The target is a bacterial VRR-NUC domain-containing protein.

Target sequence: MKGREEQQIQKQILGYLSLKHIFAWRQNSGVFIYQDGKKKRLIRCGTPGVSDIIGFYKNKAFFIEVKTKTGRLTKRQRTFLEAVNKNGQLGVVLRDLKECVELFERWGRGESLESLRRKFR

Starting minibinder: DDDEEEDEEVLKDMSNLIENLLKIMEKVLKAMMKDPDVSKEEIEEVEKMFIKILRALKEMYENFKKELKKR

Modelled complex:
Amino acid sequence: MKGREEQQIQKQILGYLSLKHIFAWRQNSGVFIYQDGKKKRLIRCGTPGVSDIIGFYKNKAFFIEVKTKTGRLTKRQRTFLEAVNKNGQLGVVLRDLKECVELFERWGRGESLESLRRKFR
Amino acid sequence: DDDEEEDEEVLKDMSNLIENLLKIMEKVLKAMMKDPDVSKEEIEEVEKMFIKILRALKEMYENFKKELKKR
């Protein structure tokens, strides 16, 4: 049940990012969605990994860990995201689609990575 | 101890992610090249984004590795 809720949130986030033409894919399922407003392309990559969604925006790589409202990062997940953030990229935790929308709206308006990291943890 | 083992596992995760991203890039680009509706420019843009992510991951890997050596 908890794993299914996280998967639904991941799909919603990837769908939103595709709609906004933000380069991203689901690392866990190995699914890449390519869309340019006319035709939706789904490419199965088949590669497991860390972070649920990986993408690129505003010359930065982003790494999203998806959790439910009550979900917690494992130490391994926390260490990875801390390394991402320490190295000038964006590592965040998102708990629903609303947070994803807010993140990319703030980022698109020029909010600093430091501010985004503090908000989405 | 356990913390040192966990950090070494994260370093391995970074290395594995880099290798897997190379495979993902190859599969994605090949699929795009077979699609007649996908332009050369779109393929090049996707390739550039994958390469930028790989460079960021390589830098992260090297910096994390250096930090573990200081401990």

Every structure and outcome here comes from computational prediction, and no affinity has been measured.

Problem: The binder's M14, in helix 1, rests on target F80, while A56 and E59, in helix 2, respectively touch target Q89 and graze N87. What does M14L/A56G/E59Y do?

Solution: Computed binding goes down sharply, and the starting design remains the current lead. No reliable complex is predicted. Glycine may loosen helix 2, or leucine may fit F80 poorly, but the three replacements cannot be separated.

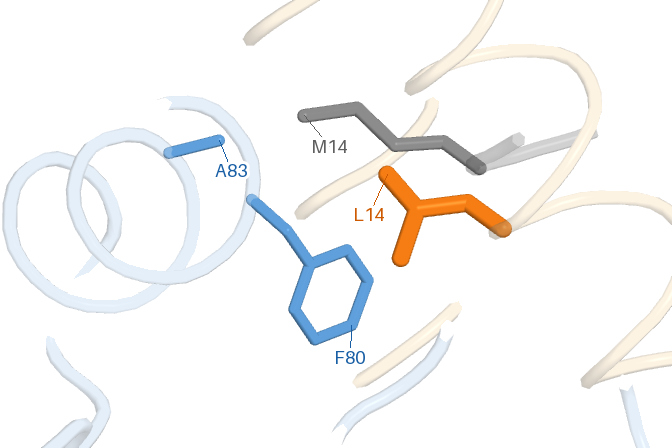
M14L beside target F80 and A83, with the old side chain gray, the new one orange and target residues blue. The close-ups each come from a single predicted structure, whose polar contacts are dashed; a bond that most other predictions lack is treated as absent in the text.

Problem: Binder V10, in helix 1, nestles among target R76, T79 and F80. How does V10N fare?

Solution: The variant is far inferior by the score and cannot be placed with confidence. Asparagine is close to valine in size, so the likely trouble is a polar amide against a largely nonpolar patch.

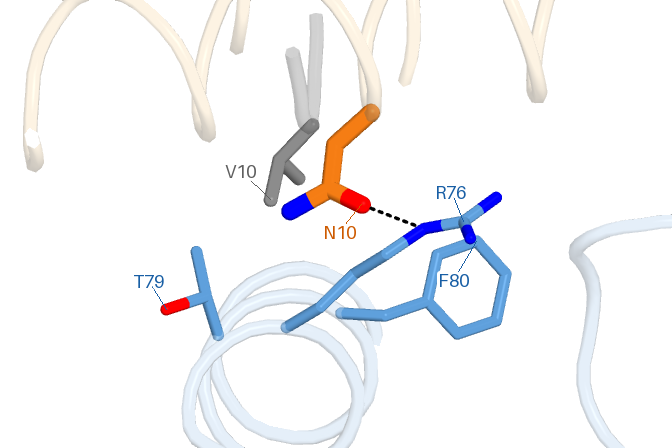
V10N with target R76, T79 and F80.

Problem: Binder D13 touches target V50 and forms a salt bridge with R76. Binder I53 lies against target F23, W25, F56 and A61, and binder A56 meets target Q89. What follows from D13S/I53V/A56V?

Solution: Computed binding is about level, so the current lead stays. S13 keeps V50 but loses the bridge, V53 keeps only W25 and F56, and V56 adds A61. Extra packing at 56 may offset the losses, or the lost contacts may matter little.

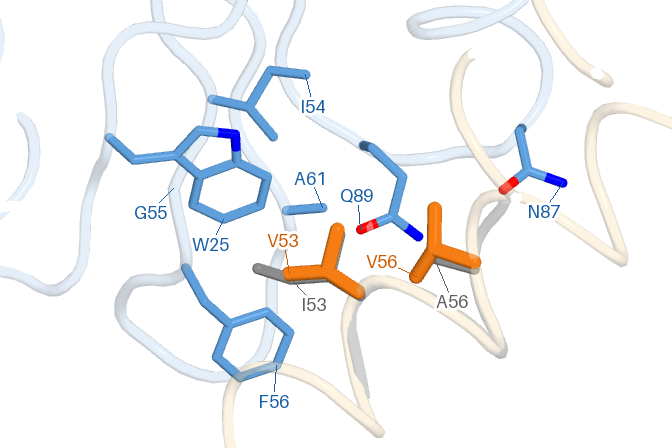
I53V/A56V with target W25, F56, A61 and Q89.

Problem: Binder N20 touches target T47 and hydrogen-bonds to the backbone of P48. What if it changes together with the salt-bridging D13 and the closely packed I53, in D13E/N20H/I53K?

Solution: The variant is predicted to bind far more weakly, with no dependable binding position. A charged lysine among the target's aromatic rings is a plausible cause, though it is not tested alone.

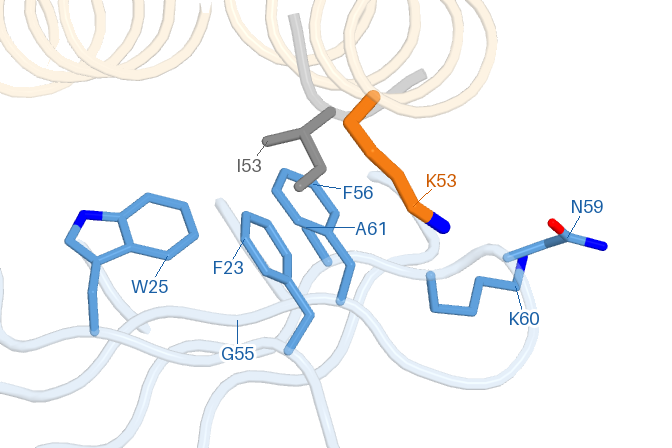
I53K with target F23, W25, F56 and A61.

Problem: Binder E6 leans on target K75 and R76, A56 on target Q89, and M60 on target F80, A83, V84 and N87. What comes of E6S/A56V/M60Q?

Solution: Computed binding goes down steeply, and the arrangement of the complex is uncertain. A56V is tolerated in an earlier combination, so suspicion leans toward the shortened residue 6 or the polar glutamine in a mostly hydrophobic site.

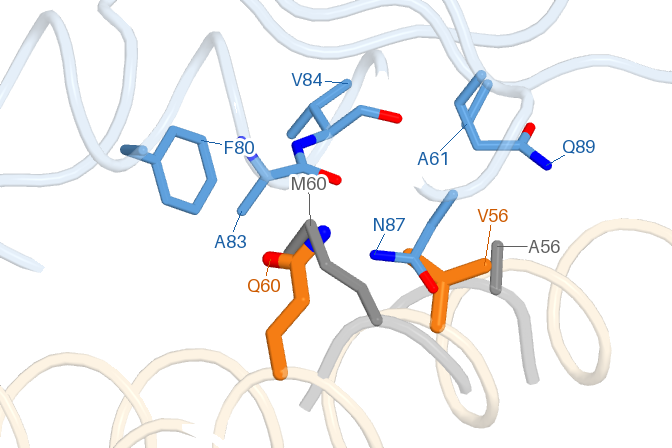
A56V/M60Q with target F80, A83, V84, N87 and Q89.

Problem: What happens when M60I alone replaces the binder's methionine against target F80, A83, V84 and N87?

Solution: Computed binding goes up greatly, and this variant becomes the current lead. I60 keeps A83, V84 and N87 but gives up F80, while binder I53 gains target G55. The contacts hardly explain so large a gain. Perhaps isoleucine, still hydrophobic but shorter and less flexible, seats helix 2 more snugly.

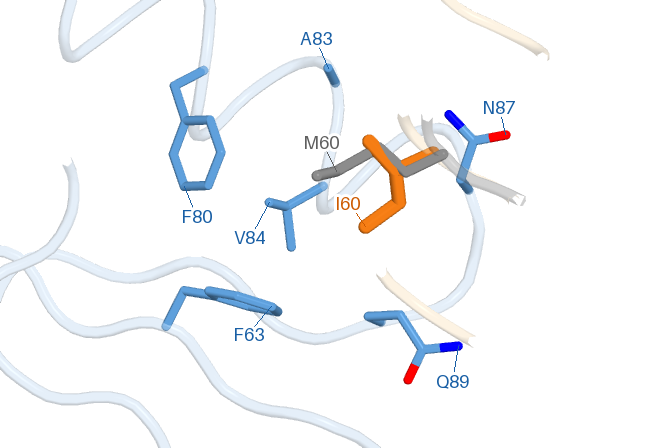
M60I with target F80, A83, V84 and N87.

Problem: With M60I carried forward, binder E6 touches target K75 and R76 and hydrogen-bonds to the R76 backbone. The binder's loop residue D35 bonds to target Y34 and R41, and its N63 hydrogen-bonds to target N87. How does E6K/D35E/N63Y compare?

Solution: It is far inferior by the score and yields no trustworthy complex. Lysine may be repelled by K75 and R76, and tyrosine may be too large to reproduce the N87 bond.

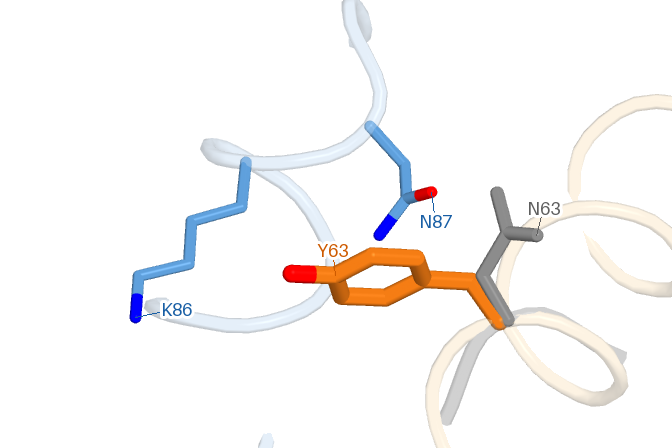
N63Y with target K86 and N87.

Problem: Binder E9 and D13 both form salt bridges with target R76, as D35 does with target R41. What is the effect of E9K/D13G/D35N?

Solution: The variant is predicted to bind more weakly. K9 puts positive charge beside R76, G13 has no lasting contact, and N35 only brushes R41. Binder E6 picks up a bridge to R76, apparently too little to make up for the combined changes.

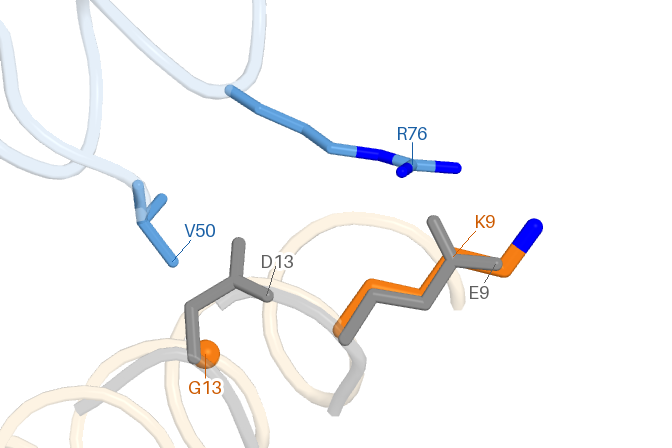
E9K/D13G with target V50 and R76.

Problem: Binder F50, in helix 2, sits among target F23, W25 and F32, while E9 pairs with target R76 and A56 touches target Q89. Where does E9L/F50D/A56L land?

Solution: Computed binding goes down heavily. L9 touches R76 without a salt bridge, D50 merely grazes F23, and L56 adds target F56 and A61. Trading an aromatic ring for a charge probably outweighs that added packing, though this variant does not isolate it.

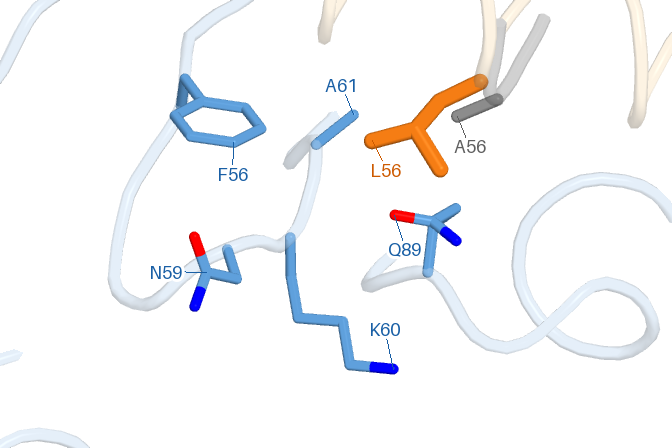
A56L with target F56, A61 and Q89.

Problem: Binder V10 touches the positively charged target R76 as well as T79 and F80. What does an acid do here, in V10D?

Solution: Much weaker binding is predicted. D10 scarcely reaches R76 and T79 and leaves F80, and binder E9 stops packing against R76. As with asparagine, a polar group seems ill suited to this spot, even with an opposite charge nearby.

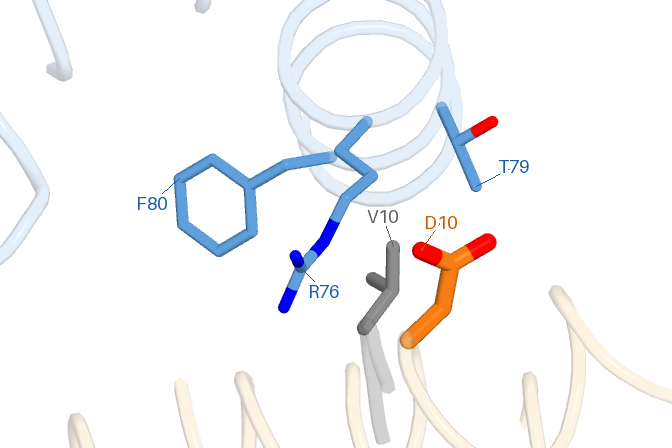
V10D with target R76, T79 and F80.

Problem: V10I keeps the binder's side chain hydrophobic and adds one carbon against the same target trio. How does that turn out?

Solution: The variant is inferior by the score, though less so than V10D. I10 retains only T79. The site appears to select for shape as well as hydrophobicity, with valine the best fit of those tried.

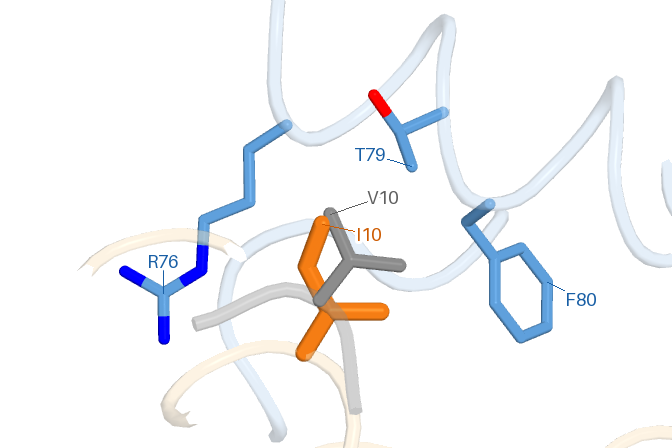
V10I with target R76, T79 and F80.

Problem: In the binder's loop, D37 forms a salt bridge with target R41 but lies near the like-charged target D36. What does D37Y change?

Solution: Computed binding holds about steady, and the replacement is not kept. Y37 only skims both residues. Losing an attraction and a repulsion together may roughly cancel out.

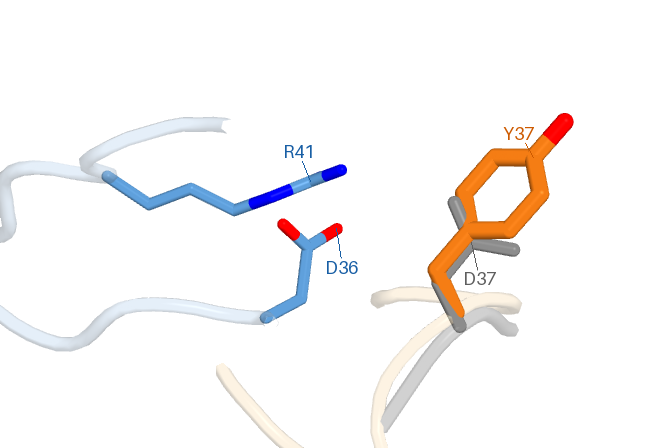
D37Y with target D36 and R41.

Problem: Along the binder's helix 2, F50 meets target F23, W25 and F32, L57 meets target F63, and F64 meets target T79. What about F50Y/L57E/F64I?

Solution: The variant is predicted to bind much more weakly, and its placement is too uncertain to read contacts from. Glutamate against the F63 ring is a likely liability, although either other replacement could contribute.

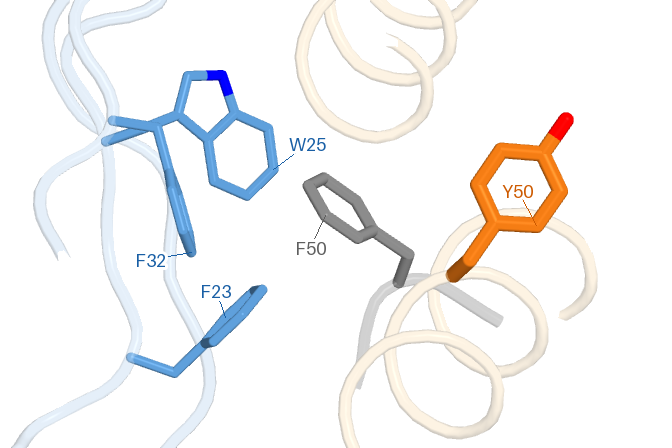
F50Y, laid onto the current lead's pose, with target F23, W25 and F32.

Problem: Near the end of helix 2, binder E67 forms a salt bridge with target K86. How does the design respond to E67Y?

Solution: The two are comparable by the score, so E67 stays. Y67 makes no persistent target contact, which suggests that this peripheral bridge adds little, as is common for ion pairs exposed to water.

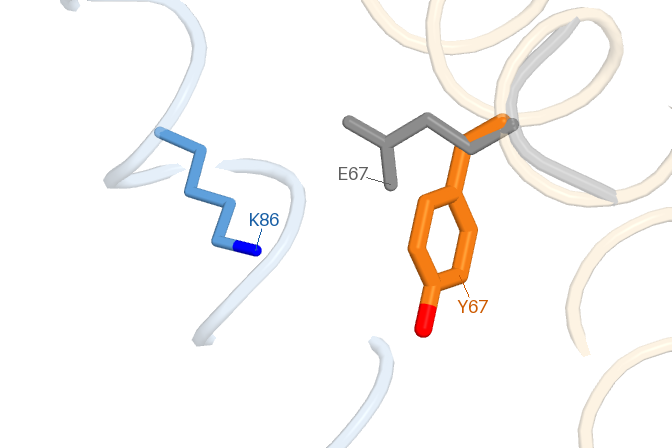
E67Y with target K86.

Problem: Binder V28, in helix 1, fits against target F32, I43 and C45. What results from V28L?

Solution: Computed binding goes down. L28 touches target I33 and I43, while binder L17, A31 and M32 lose their respective contacts with target F80, I43 and Y34. The longer side chain may nudge the helix out of position.

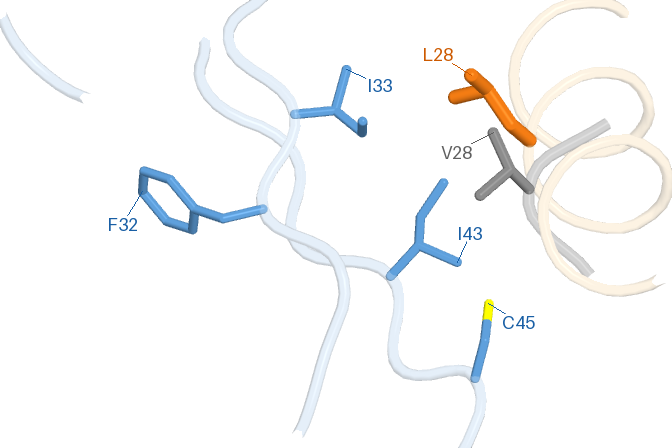
V28L with target F32, I33, I43 and C45.

Problem: Binder N63 both rests against target N87 and hydrogen-bonds to it. What does N63K bring?

Solution: The variant is predicted to bind more weakly. K63 still touches N87, and binder I60 gains target Q89, but the hydrogen bond disappears. A short amide probably meets N87 more precisely than a long, flexible lysine can.

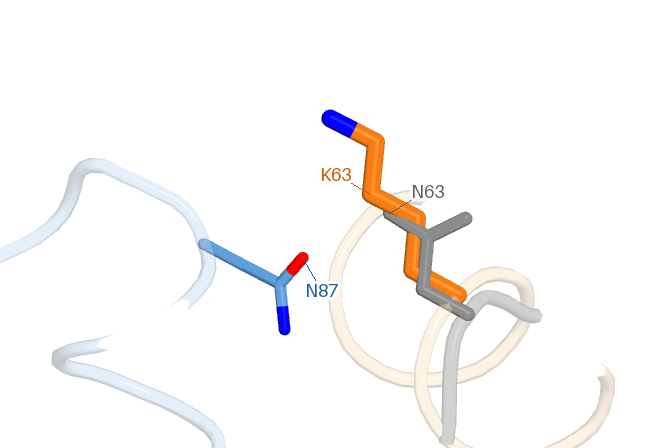
N63K with target N87.

Problem: At the start of helix 1, binder D3 forms a salt bridge with target K75. What happens when D3N removes its charge?

Solution: Computed binding is essentially unchanged, and the current lead keeps D3. N3 makes only glancing contact with K75, so this outlying bridge also looks dispensable.

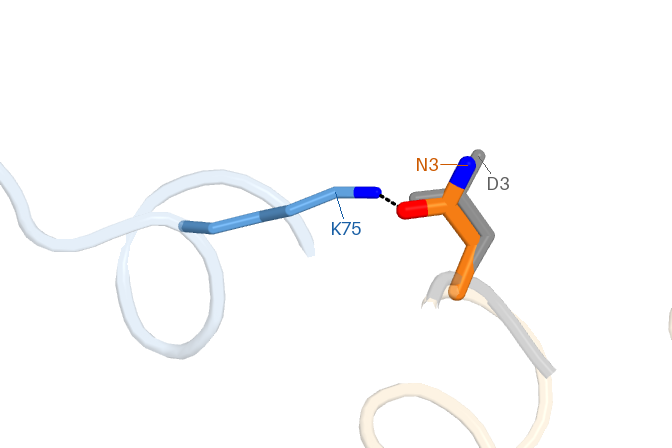
D3N with target K75.

Problem: F50N puts a small, neutral amide where the binder's ring meets target F23, W25 and F32. How does it compare?

Solution: It is far inferior by the score. N50 keeps just a faint contact with F23, and binder I53 loses target A61. Since an uncharged replacement suffers on its own, the missing ring probably also explains much of the earlier result involving F50D.

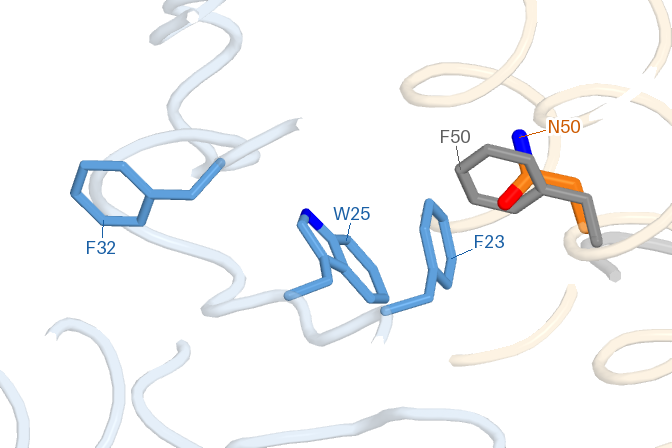
F50N with target F23, W25 and F32.

Problem: Binder D1 has no stable partner, while in helix 1, I24 touches target C45 and G46, and K27 touches target C45. What does D1S/I24R/K27R do?

Solution: The variant is predicted to bind more tightly and becomes the current lead. R24 now lies against target W25, whereas S1 and R27 have no lasting target contacts. Arginine's flat, charged tip can interact favorably with a tryptophan ring, which may explain the gain, but no variant tests I24R alone.

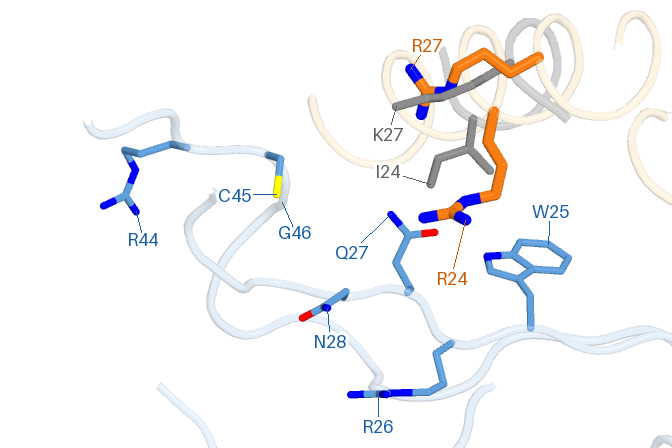
I24R/K27R with target W25, C45 and G46.

The best design overall carries D1S/I24R/K27R/M60I. It is far superior to the start by the score, and its interface is predicted with confidence.

Final sequence: SDDEEEDEEVLKDMSNLIENLLKRMERVLKAMMKDPDVSKEEIEEVEKMFIKILRALKEIYENFKKELKKR

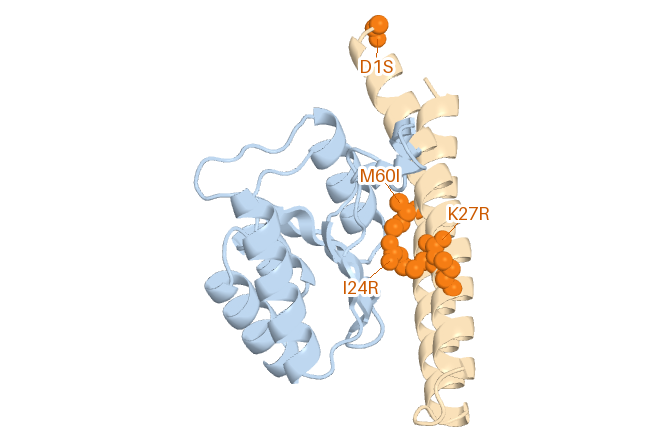
The whole final complex, with the target pale blue, the binder pale orange and side chains that differ from the start as orange spheres.

For this target, the predictions favor two helices presenting a closely fitted hydrophobic face. On the binder's helix 2, that means phenylalanine at 50 against target F23 and W25, and isoleucine at 60 against target A83, V84 and N87. Nonpolar residues at 53 and 57 fill the space between, although the evidence for them comes from combined replacements. On helix 1, valine is preferred at 10 and 28, while M14 and L17 cover target F80.

Around that core, the predictions favor asparagine at binder position 63 to hydrogen-bond with target N87 and, more tentatively, arginine at 24 beside target W25 and an acid near target R76. The outer salt bridges from binder positions 3, 37 and 67 can each be given up at little computed cost. The replacements to avoid are polar residues at 10, small polar residues at 50, extra bulk at 10 or 28, and probably charges at 53 or 57 and lysines facing target K75 and R76.